# Side-chain substitutions in a minibinder for a bacterio-opsin activator

A single tyrosine is the only aromatic residue in the site studied here, a largely helical surface of a bacterio-opsin activator from Thermotogaceae. Leucines, isoleucines and alanines make up much of the rest, interspersed with polar and charged residues.

Target sequence, possibly one domain of the protein: MILEPRPSNTGKQIEQLATKVLLRSIELLGGLSKLAQHRNLTWLASLARACIAVVLKEEYMKTEKEIAEYLGVSTASVRNMLRANVDVVKEKLADLDKLSEEEKGELKTHTAGAVAKLAYRLVKQEQNTDTLIEGLSAGEAGWSV

Starting binder, 63 residues forming two helices joined by a loop: QEEEEEEERLKAEVIRWLKEFFRFLLHGPGPGNRDFRRILRRIEDQFDILLEALARAEERERQ

Computed backbone of the complex, before any changes:
Amino acid sequence: MILEPRPSNTGKQIEQLATKVLLRSIELLGGLSKLAQHRNLTWLASLARACIAVVLKEEYMKTEKEIAEYLGVSTASVRNMLRANVDVVKEKLADLDKLSEEEKGELKTHTAGAVAKLAYRLVKQEQNTDTLIEGLSAGEAGWSV
Amino acid sequence: QEEEEEEERLKAEVIRWLKEFFRFLLHGPGPGNRDFRRILRRIEDQFDILLEALARAEERERQ
């Protein structure tokens, strides 16, 4: 049984996907203007760590310990990010003013993790949807002929 | 208009620093390096500076 690492497992690929997930996370939180308005100054770093953690887990199968070493945080923090409940954060996203008040100063790790997980899901769905739309467009042209 | 251009510049700068943050975490010296925490804190301080500048610009627009 041969387990060969993928030749495309590079830091640039991790960085590119994590950036997409982060930008989507910022959108879910109302955009940079909303974050600035609420003065949630430390939220961006917390979100960035959570986005990298999710990508390393989902795309590269890293352990919680390996991710913690990468990020320079505790394994418990990584666990809280990755085990966060997405459904709970959806309720929080319905009222961003309340969320900002409850998490003033610093975004909780489970909140950051859940937002990143939701954003990761949406980024992956967009990729699948784009592929599907391109396939339907090609199929529609074939059917018309 | 000029204030809206400044806000867009500040937003772009925040994104640029987020990318530098990723590069530092992924490609930098790692948590075993003696300067890791100090350099990371300096990068995070830049986020705070830029986000605060953006907040002030938006407050002036509303007033």

All structures and binding outcomes below came from computation, and none was measured. Each variant was made from, and compared with, the best design so far, called the reference.

## Lys11Arg

Lys11Arg, in the binder's first helix, reduced predicted binding. The lysine had lain against target Leu32 and hydrogen-bonded to Ser33. Arginine kept the charge, but its broader tip may have fitted less well; the variant could not be placed reliably enough to tell.

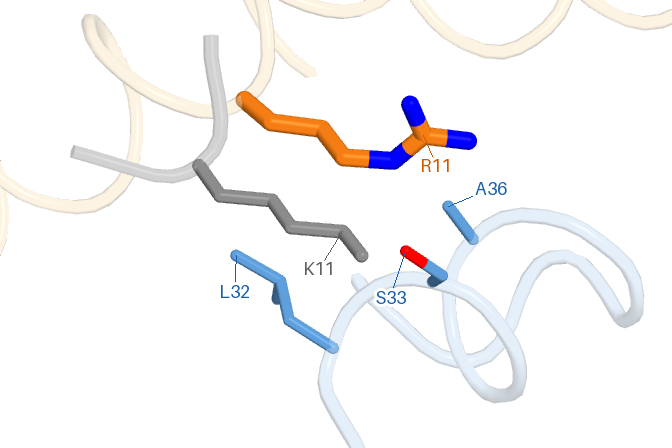
Lys11Arg near target Leu32, Ser33 and Ala36, with the old side chain gray, the new one orange and target residues blue. The close-ups each come from a single predicted structure, whose polar contacts are dashed; the description keeps to bonds found in a majority of the models.

## Phe21Leu, Arg23Lys and Leu26Ala

Together, Phe21Leu, Arg23Lys and Leu26Ala scored below the reference. Phe21 had covered target Ala45, Ala48 and Arg49, Arg23 had paired with target Glu15, and Leu26 had touched target Ile14, Glu15 and Tyr70. Smaller side chains plausibly covered less surface, but the new binding mode was uncertain and no substitution could be singled out.

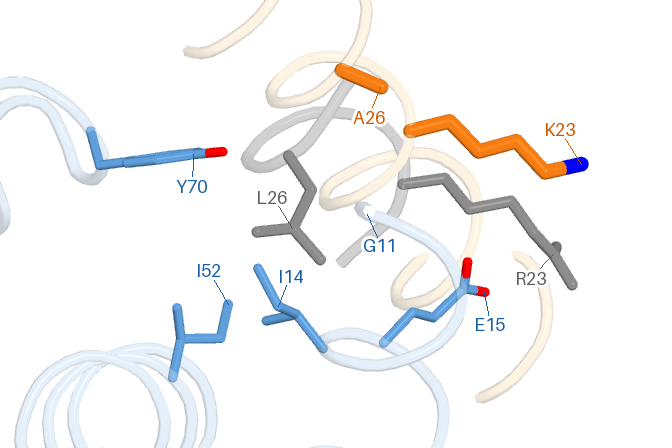
Leu26Ala and Arg23Lys, overlaid on the earlier pose, near target Ile14, Glu15 and Tyr70.

## Phe22Lys

Phe22Lys was predicted to destabilize the complex. The ring had occupied a mostly nonpolar patch formed by target Ala18, Thr19, Leu22, Ala48 and Ile52. No dependable structure emerged, but burying a charge there would probably be costly.

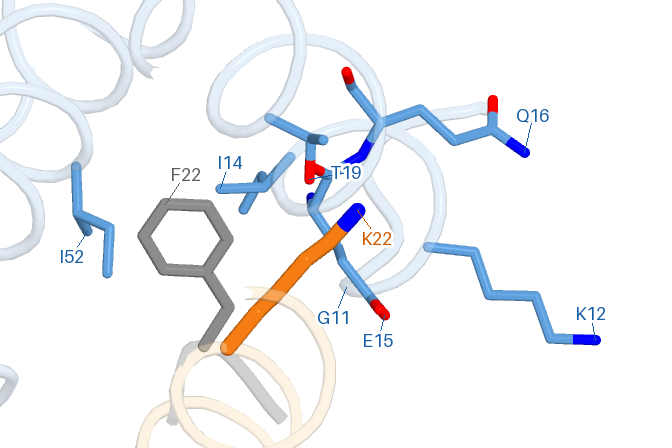
Phe22Lys, overlaid on the earlier pose, near target Glu15, Thr19 and Ile52.

## Leu18Pro

With Leu18Pro, predicted binding was reduced and the docking became uncertain. The leucine had rested against target Leu22 and Leu44. Proline is shorter and lacks the amide hydrogen needed within a helix, so it may have disturbed both packing and backbone.

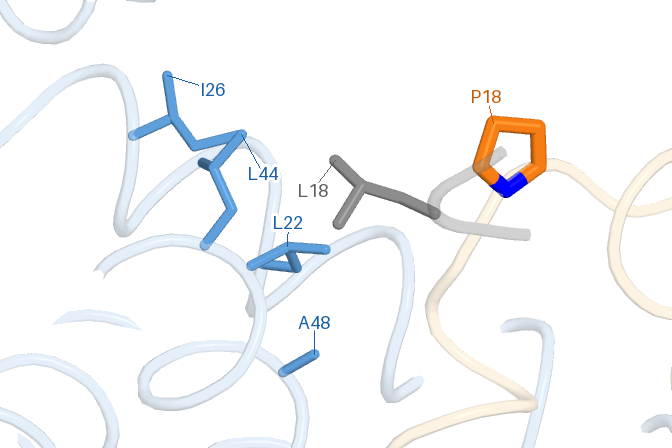
Leu18Pro, overlaid on the earlier pose, near target Leu22, Ile26 and Leu44.

## Phe22Trp

The Phe22Trp variant scored below the reference and had no well-defined placement. Tryptophan preserved aromatic character, which suggested that its extra bulk was the problem in the space between target Ala18, Leu22 and Ile52.

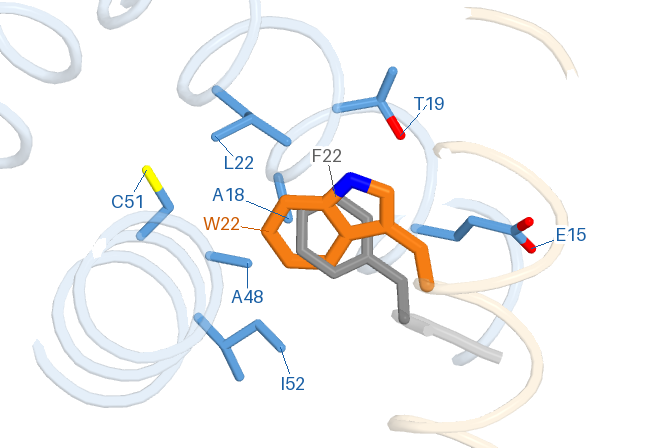
Phe22Trp among target Ala18, Thr19, Leu22, Ala48 and Ile52.

## Val14Trp

Val14Trp reduced predicted binding. The valine had made a compact nonpolar contact with target Leu32. The much larger indole may have crowded this spot, although its contacts could not be established.

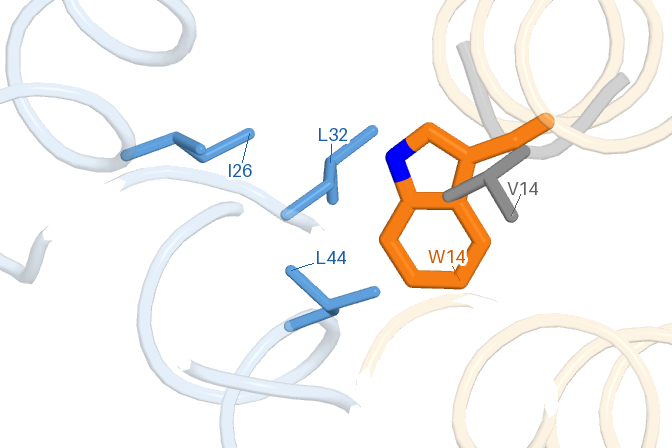
Val14Trp, overlaid on the earlier pose, near target Ile26, Leu32 and Leu44.

## Leu26Asp

Leu26Asp was predicted to destabilize the complex, and its binding mode was unresolved. In the leucine's place, a carboxylate would offer little to target Ile14 and Tyr70 and might be repelled by Glu15. The starting design remained the reference.

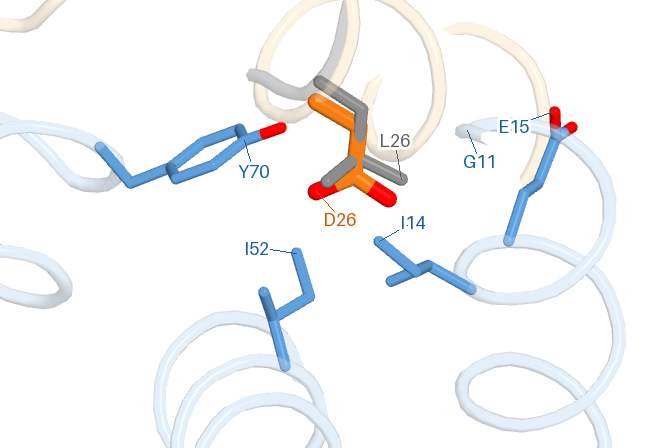
Leu26Asp, overlaid on the earlier pose, near target Ile14, Glu15 and Tyr70.

## Lys19Arg, Leu40Met and Glu58His

Combining Lys19Arg, Leu40Met and Glu58His improved predicted binding, and this variant became the reference. Binder Lys19 had leaned on target Thr19, whereas the arginine formed a salt bridge with target Glu15. In the second helix, His58 gave up the glutamate's hydrogen bond to target Ser33 but lay against both Ser33 and Gln37. Met40, like the leucine, only grazed target Arg49. Either new interaction could have helped, but their effects were not separated.

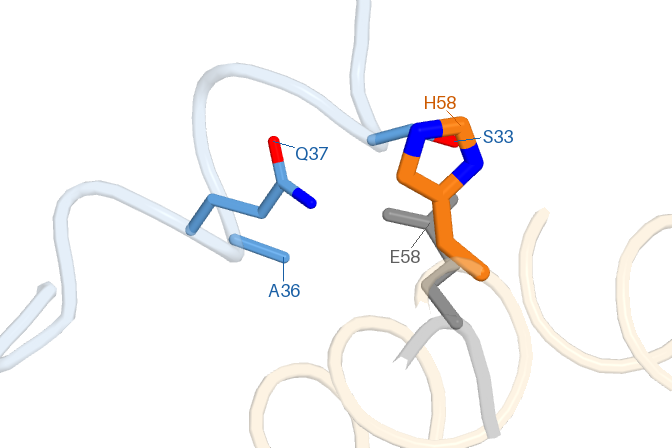
Glu58His beside target Ser33, Ala36 and Gln37.

## Leu26Tyr

The Leu26Tyr variant scored far below the new reference. No trustworthy arrangement was obtained, but a long, rigid ring was probably too much for the space the leucine had occupied beside target Ile14, Glu15 and Tyr70.

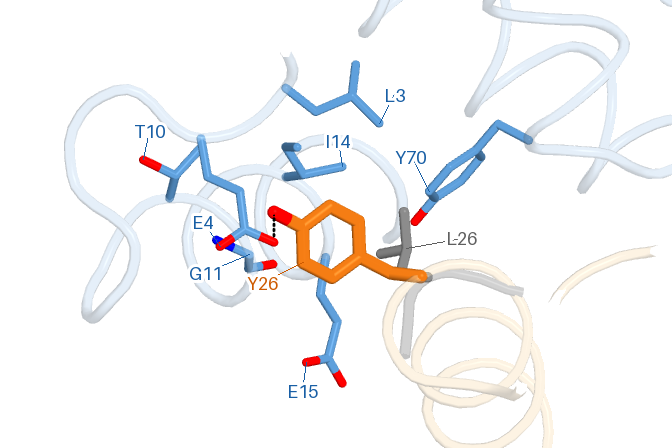
Leu26Tyr near target Gly11, Ile14, Glu15 and Tyr70.

## Leu54Met

Predicted binding was reduced by Leu54Met. The leucine had fitted against target Leu32, Ser33 and Ala36. Methionine, though also nonpolar, is unbranched and more flexible and may have filled this space less snugly; its position remained uncertain.

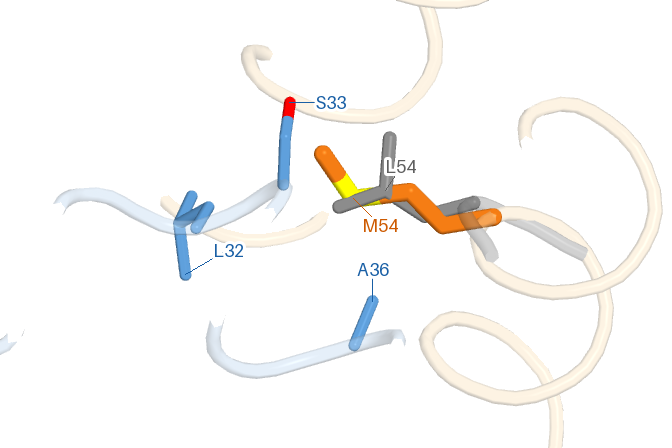
Leu54Met beside target Leu32, Ser33 and Ala36.

## Asp48Val

Asp48Val was predicted to destabilize the complex greatly. The aspartate had only brushed target Leu41 in the reference, and the variant could not be docked convincingly. The contacts did not explain so large an effect.

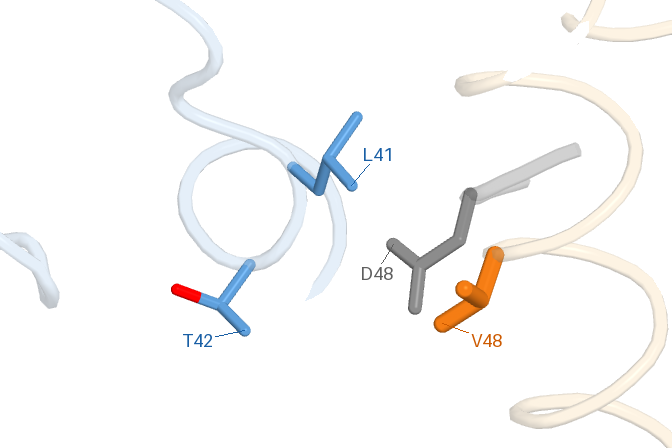
Asp48Val near target Leu41 and Thr42.

## Lys11Met, Arg23Tyr and Leu54Ile

The combination of Lys11Met, Arg23Tyr and Leu54Ile sharply reduced predicted binding and left the interface undefined. It removed the charge that Arg23 had paired with target Glu15 and reshaped two side chains that had touched target Leu32. Any of these changes could have contributed.

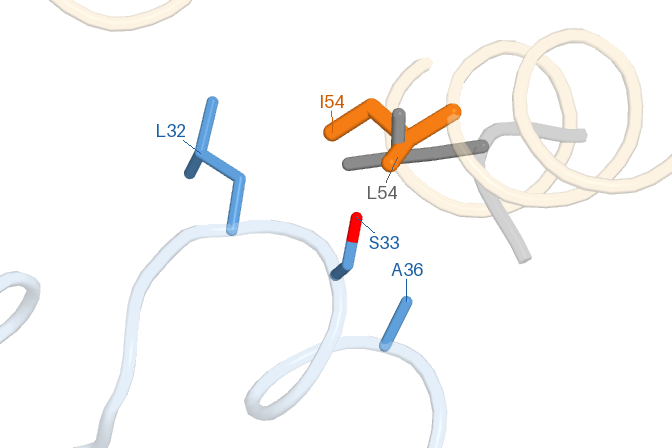
Leu54Ile beside target Leu32, Ser33 and Ala36.

## Leu18Ile, Phe22Leu and Asp48Met

A variant carrying Leu18Ile, Phe22Leu and Asp48Met scored below the reference. Binder Ile18 kept target Leu22 but lost Leu44, and binder Leu22 retained the phenylalanine's partners except target Ala48. Met48 settled against target Leu41. Elsewhere, binder Glu7, Lys11 and Arg19 lost their respective contacts with target Ser33, Leu32 and Glu15. This pattern suggested a looser first helix, without identifying the substitution responsible.

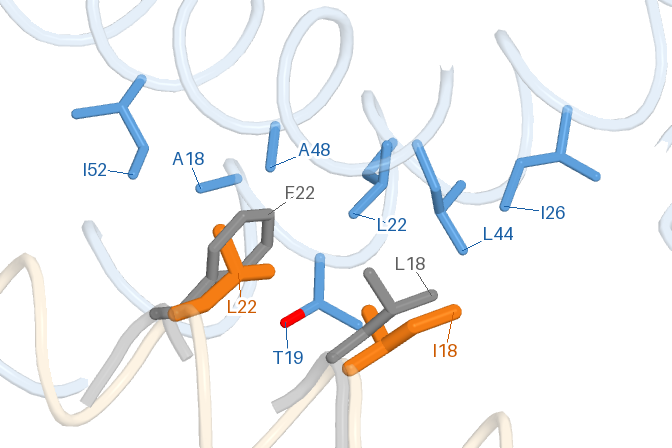
Phe22Leu and Leu18Ile among target Ala18, Leu22, Leu44, Ala48 and Ile52.

## Lys11Asn, Leu25Met and Ala55Val

Predicted binding fell steeply with Lys11Asn, Leu25Met and Ala55Val. Binder Lys11 had touched target Leu32, Leu25 had met target Ile52 and Leu71, and Ala55 had sat against target Ala36. Lost reach, altered shape or crowding, respectively, could have mattered, but no credible structure was available to distinguish them.

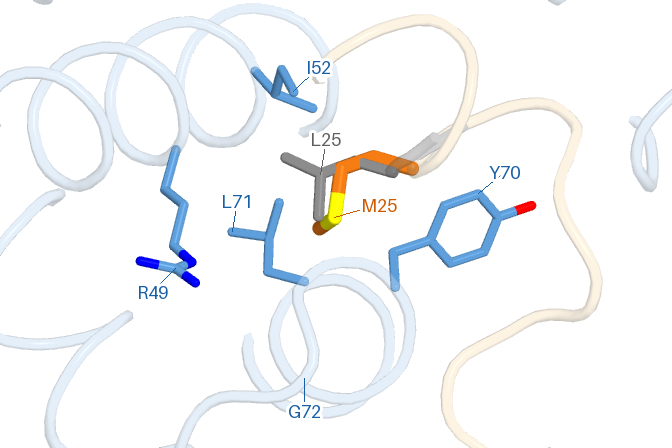
Leu25Met near target Ile52, Tyr70 and Leu71.

## Phe22Ile

Phe22Ile was predicted to stabilize the complex and was carried forward. Isoleucine kept target Ala18, Thr19 and Ile52, gave up Leu22 and Ala48, and reached Glu15. Binder Lys11 gained a hydrogen bond to target Ser33 and binder Glu59 a salt bridge to target Arg39, while binder Arg19 lost its bridge to Glu15.

A compact nonpolar side chain may have let the helix seat better, consistent with the results for lysine and tryptophan. Leucine had been tried only alongside other substitutions, so its own effect was unknown.

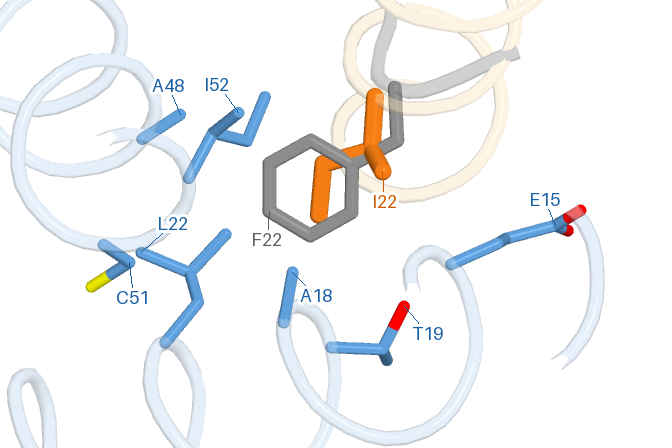
Phe22Ile among target Glu15, Ala18, Thr19, Leu22 and Ile52.

## Phe47Leu

Phe47Leu improved predicted binding and supplied the next reference. The phenylalanine had touched target Leu44, whereas the leucine had no persistent partner on the target, and binder Lys11 lost its hydrogen bond to target Ser33. These losses did not account for the gain, which may have reflected easier packing within the binder.

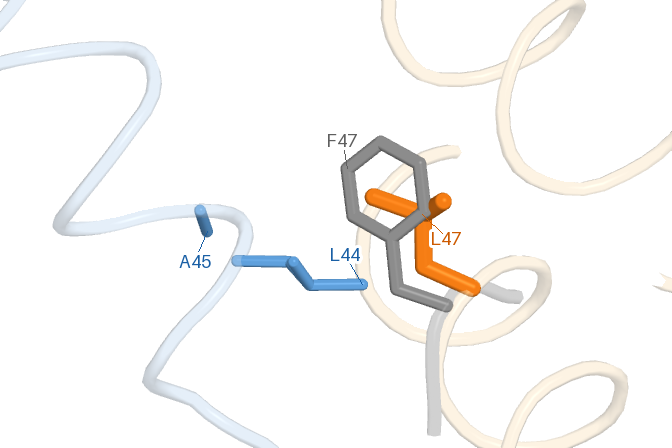
Phe47Leu near target Leu44 and Ala45.

## Val14Leu, Leu26Val and Gln46Arg

With Val14Leu, Leu26Val and Gln46Arg, the variant scored above the reference and replaced it. Binder Leu14 maintained the contact with target Leu32. Val26 kept target Ile14 and exchanged Glu15 and Tyr70 for Gly11, while binder position 46 stayed without a lasting target contact.

Binder Ile22, Leu25 and Leu54 gained contacts with target Leu22, Tyr70 and Ser33, respectively, whereas binder Pro31 and Phe36 lost target Glu69 and Gly72. The helices may have settled more closely, although no single substitution could be credited.

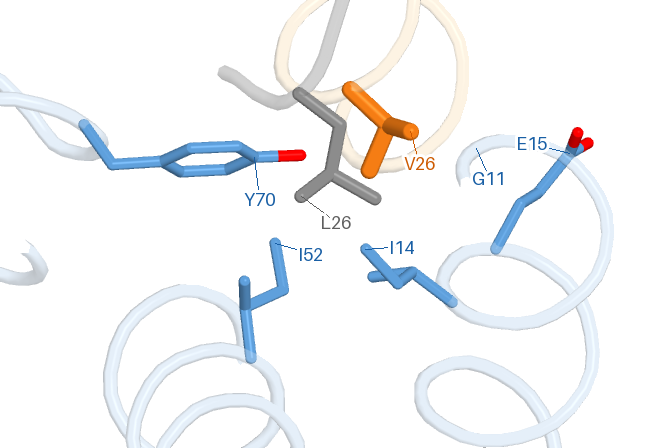
Leu26Val near target Gly11, Ile14, Glu15 and Tyr70.

## Leu51Ala

Leu51Ala greatly reduced predicted binding. The leucine had spanned target Ala36, Thr42 and Leu44, but alanine reached only Ala36. On the other helix, Phe21 lost target Arg49 and Leu25 lost target Tyr70 and Leu71, although the Val26 backbone gained a hydrogen bond to Tyr70. Such distant changes suggested that Leu51 helped position the whole binder.

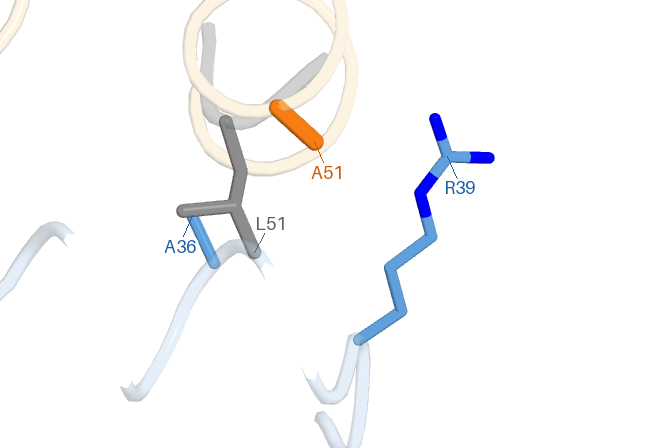
Leu51Ala near target Ala36 and Arg39, with the old binder overlaid on the new pose.

## His27Gln

His27Gln was predicted to destabilize the complex. Glutamine preserved the histidine's contact with target Gly11 and its hydrogen bond to Glu15, so the cause probably lay nearby. Binder Leu25 lost target Tyr70 and Leu71, while Val26 gained contact with target Ile52 and a backbone hydrogen bond to Tyr70. As with Leu51Ala, a poorer prediction accompanied the loss of Leu25 packing.

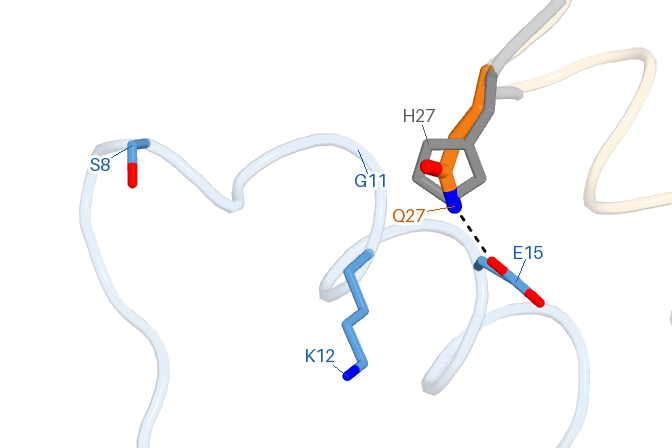
His27Gln near target Ser8, Gly11, Lys12 and Glu15.

## What the target wants from a binder

The best design was the reference established by Val14Leu, Leu26Val and Gln46Arg, which also carried Lys19Arg, Phe22Ile, Leu40Met, Phe47Leu and Glu58His. It scored far above the starting design, with a confidently predicted interface.

Final sequence: QEEEEEEERLKAELIRWLREFIRFLVHGPGPGNRDFRRIMRRIEDRLDILLEALARAHERERQ

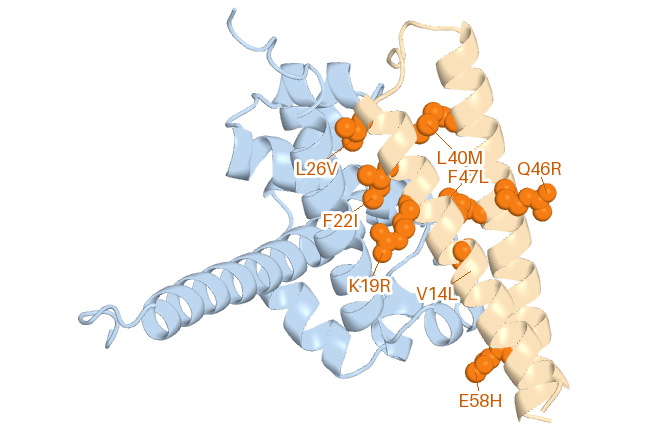
The final complex, with the target pale blue, the binder pale orange and side chains differing from the start as orange spheres.

The predictions favored a strip of moderately sized nonpolar side chains along the binder's first helix. Leu14 and Ile15 met target Leu32, Leu18 met target Leu22 and Leu44, and Ile22 filled the patch around target Ala18 and Ile52. Phe21 covered target Ala45, Ala48 and Arg49, Leu25 engaged target Ile52, Tyr70 and Leu71, and Val26 fitted against target Gly11 and Ile14. On the second helix, leucine was preferred at 51, against target Ala36, Thr42 and Leu44, and at 54, against target Leu32, Ser33 and Ala36.

Polar residues bordered this strip. Binder Glu7 and Lys11 hydrogen-bonded to target Ser33 in the final model, His27 to target Glu15 and His58 to target Gln37, while binder Glu44 paired with target Arg49. Several of these positions were never tested alone.

The predictions disfavored large aromatics at binder positions 14 and 26, tryptophan or lysine at 22, aspartate at 26, proline at 18, valine at 48 and truncation of Leu51. Even the mild substitutions Lys11Arg, His27Gln and Leu54Met reduced predicted binding. Overall, the models favored side chains whose size and shape matched the local surface over those that simply added bulk.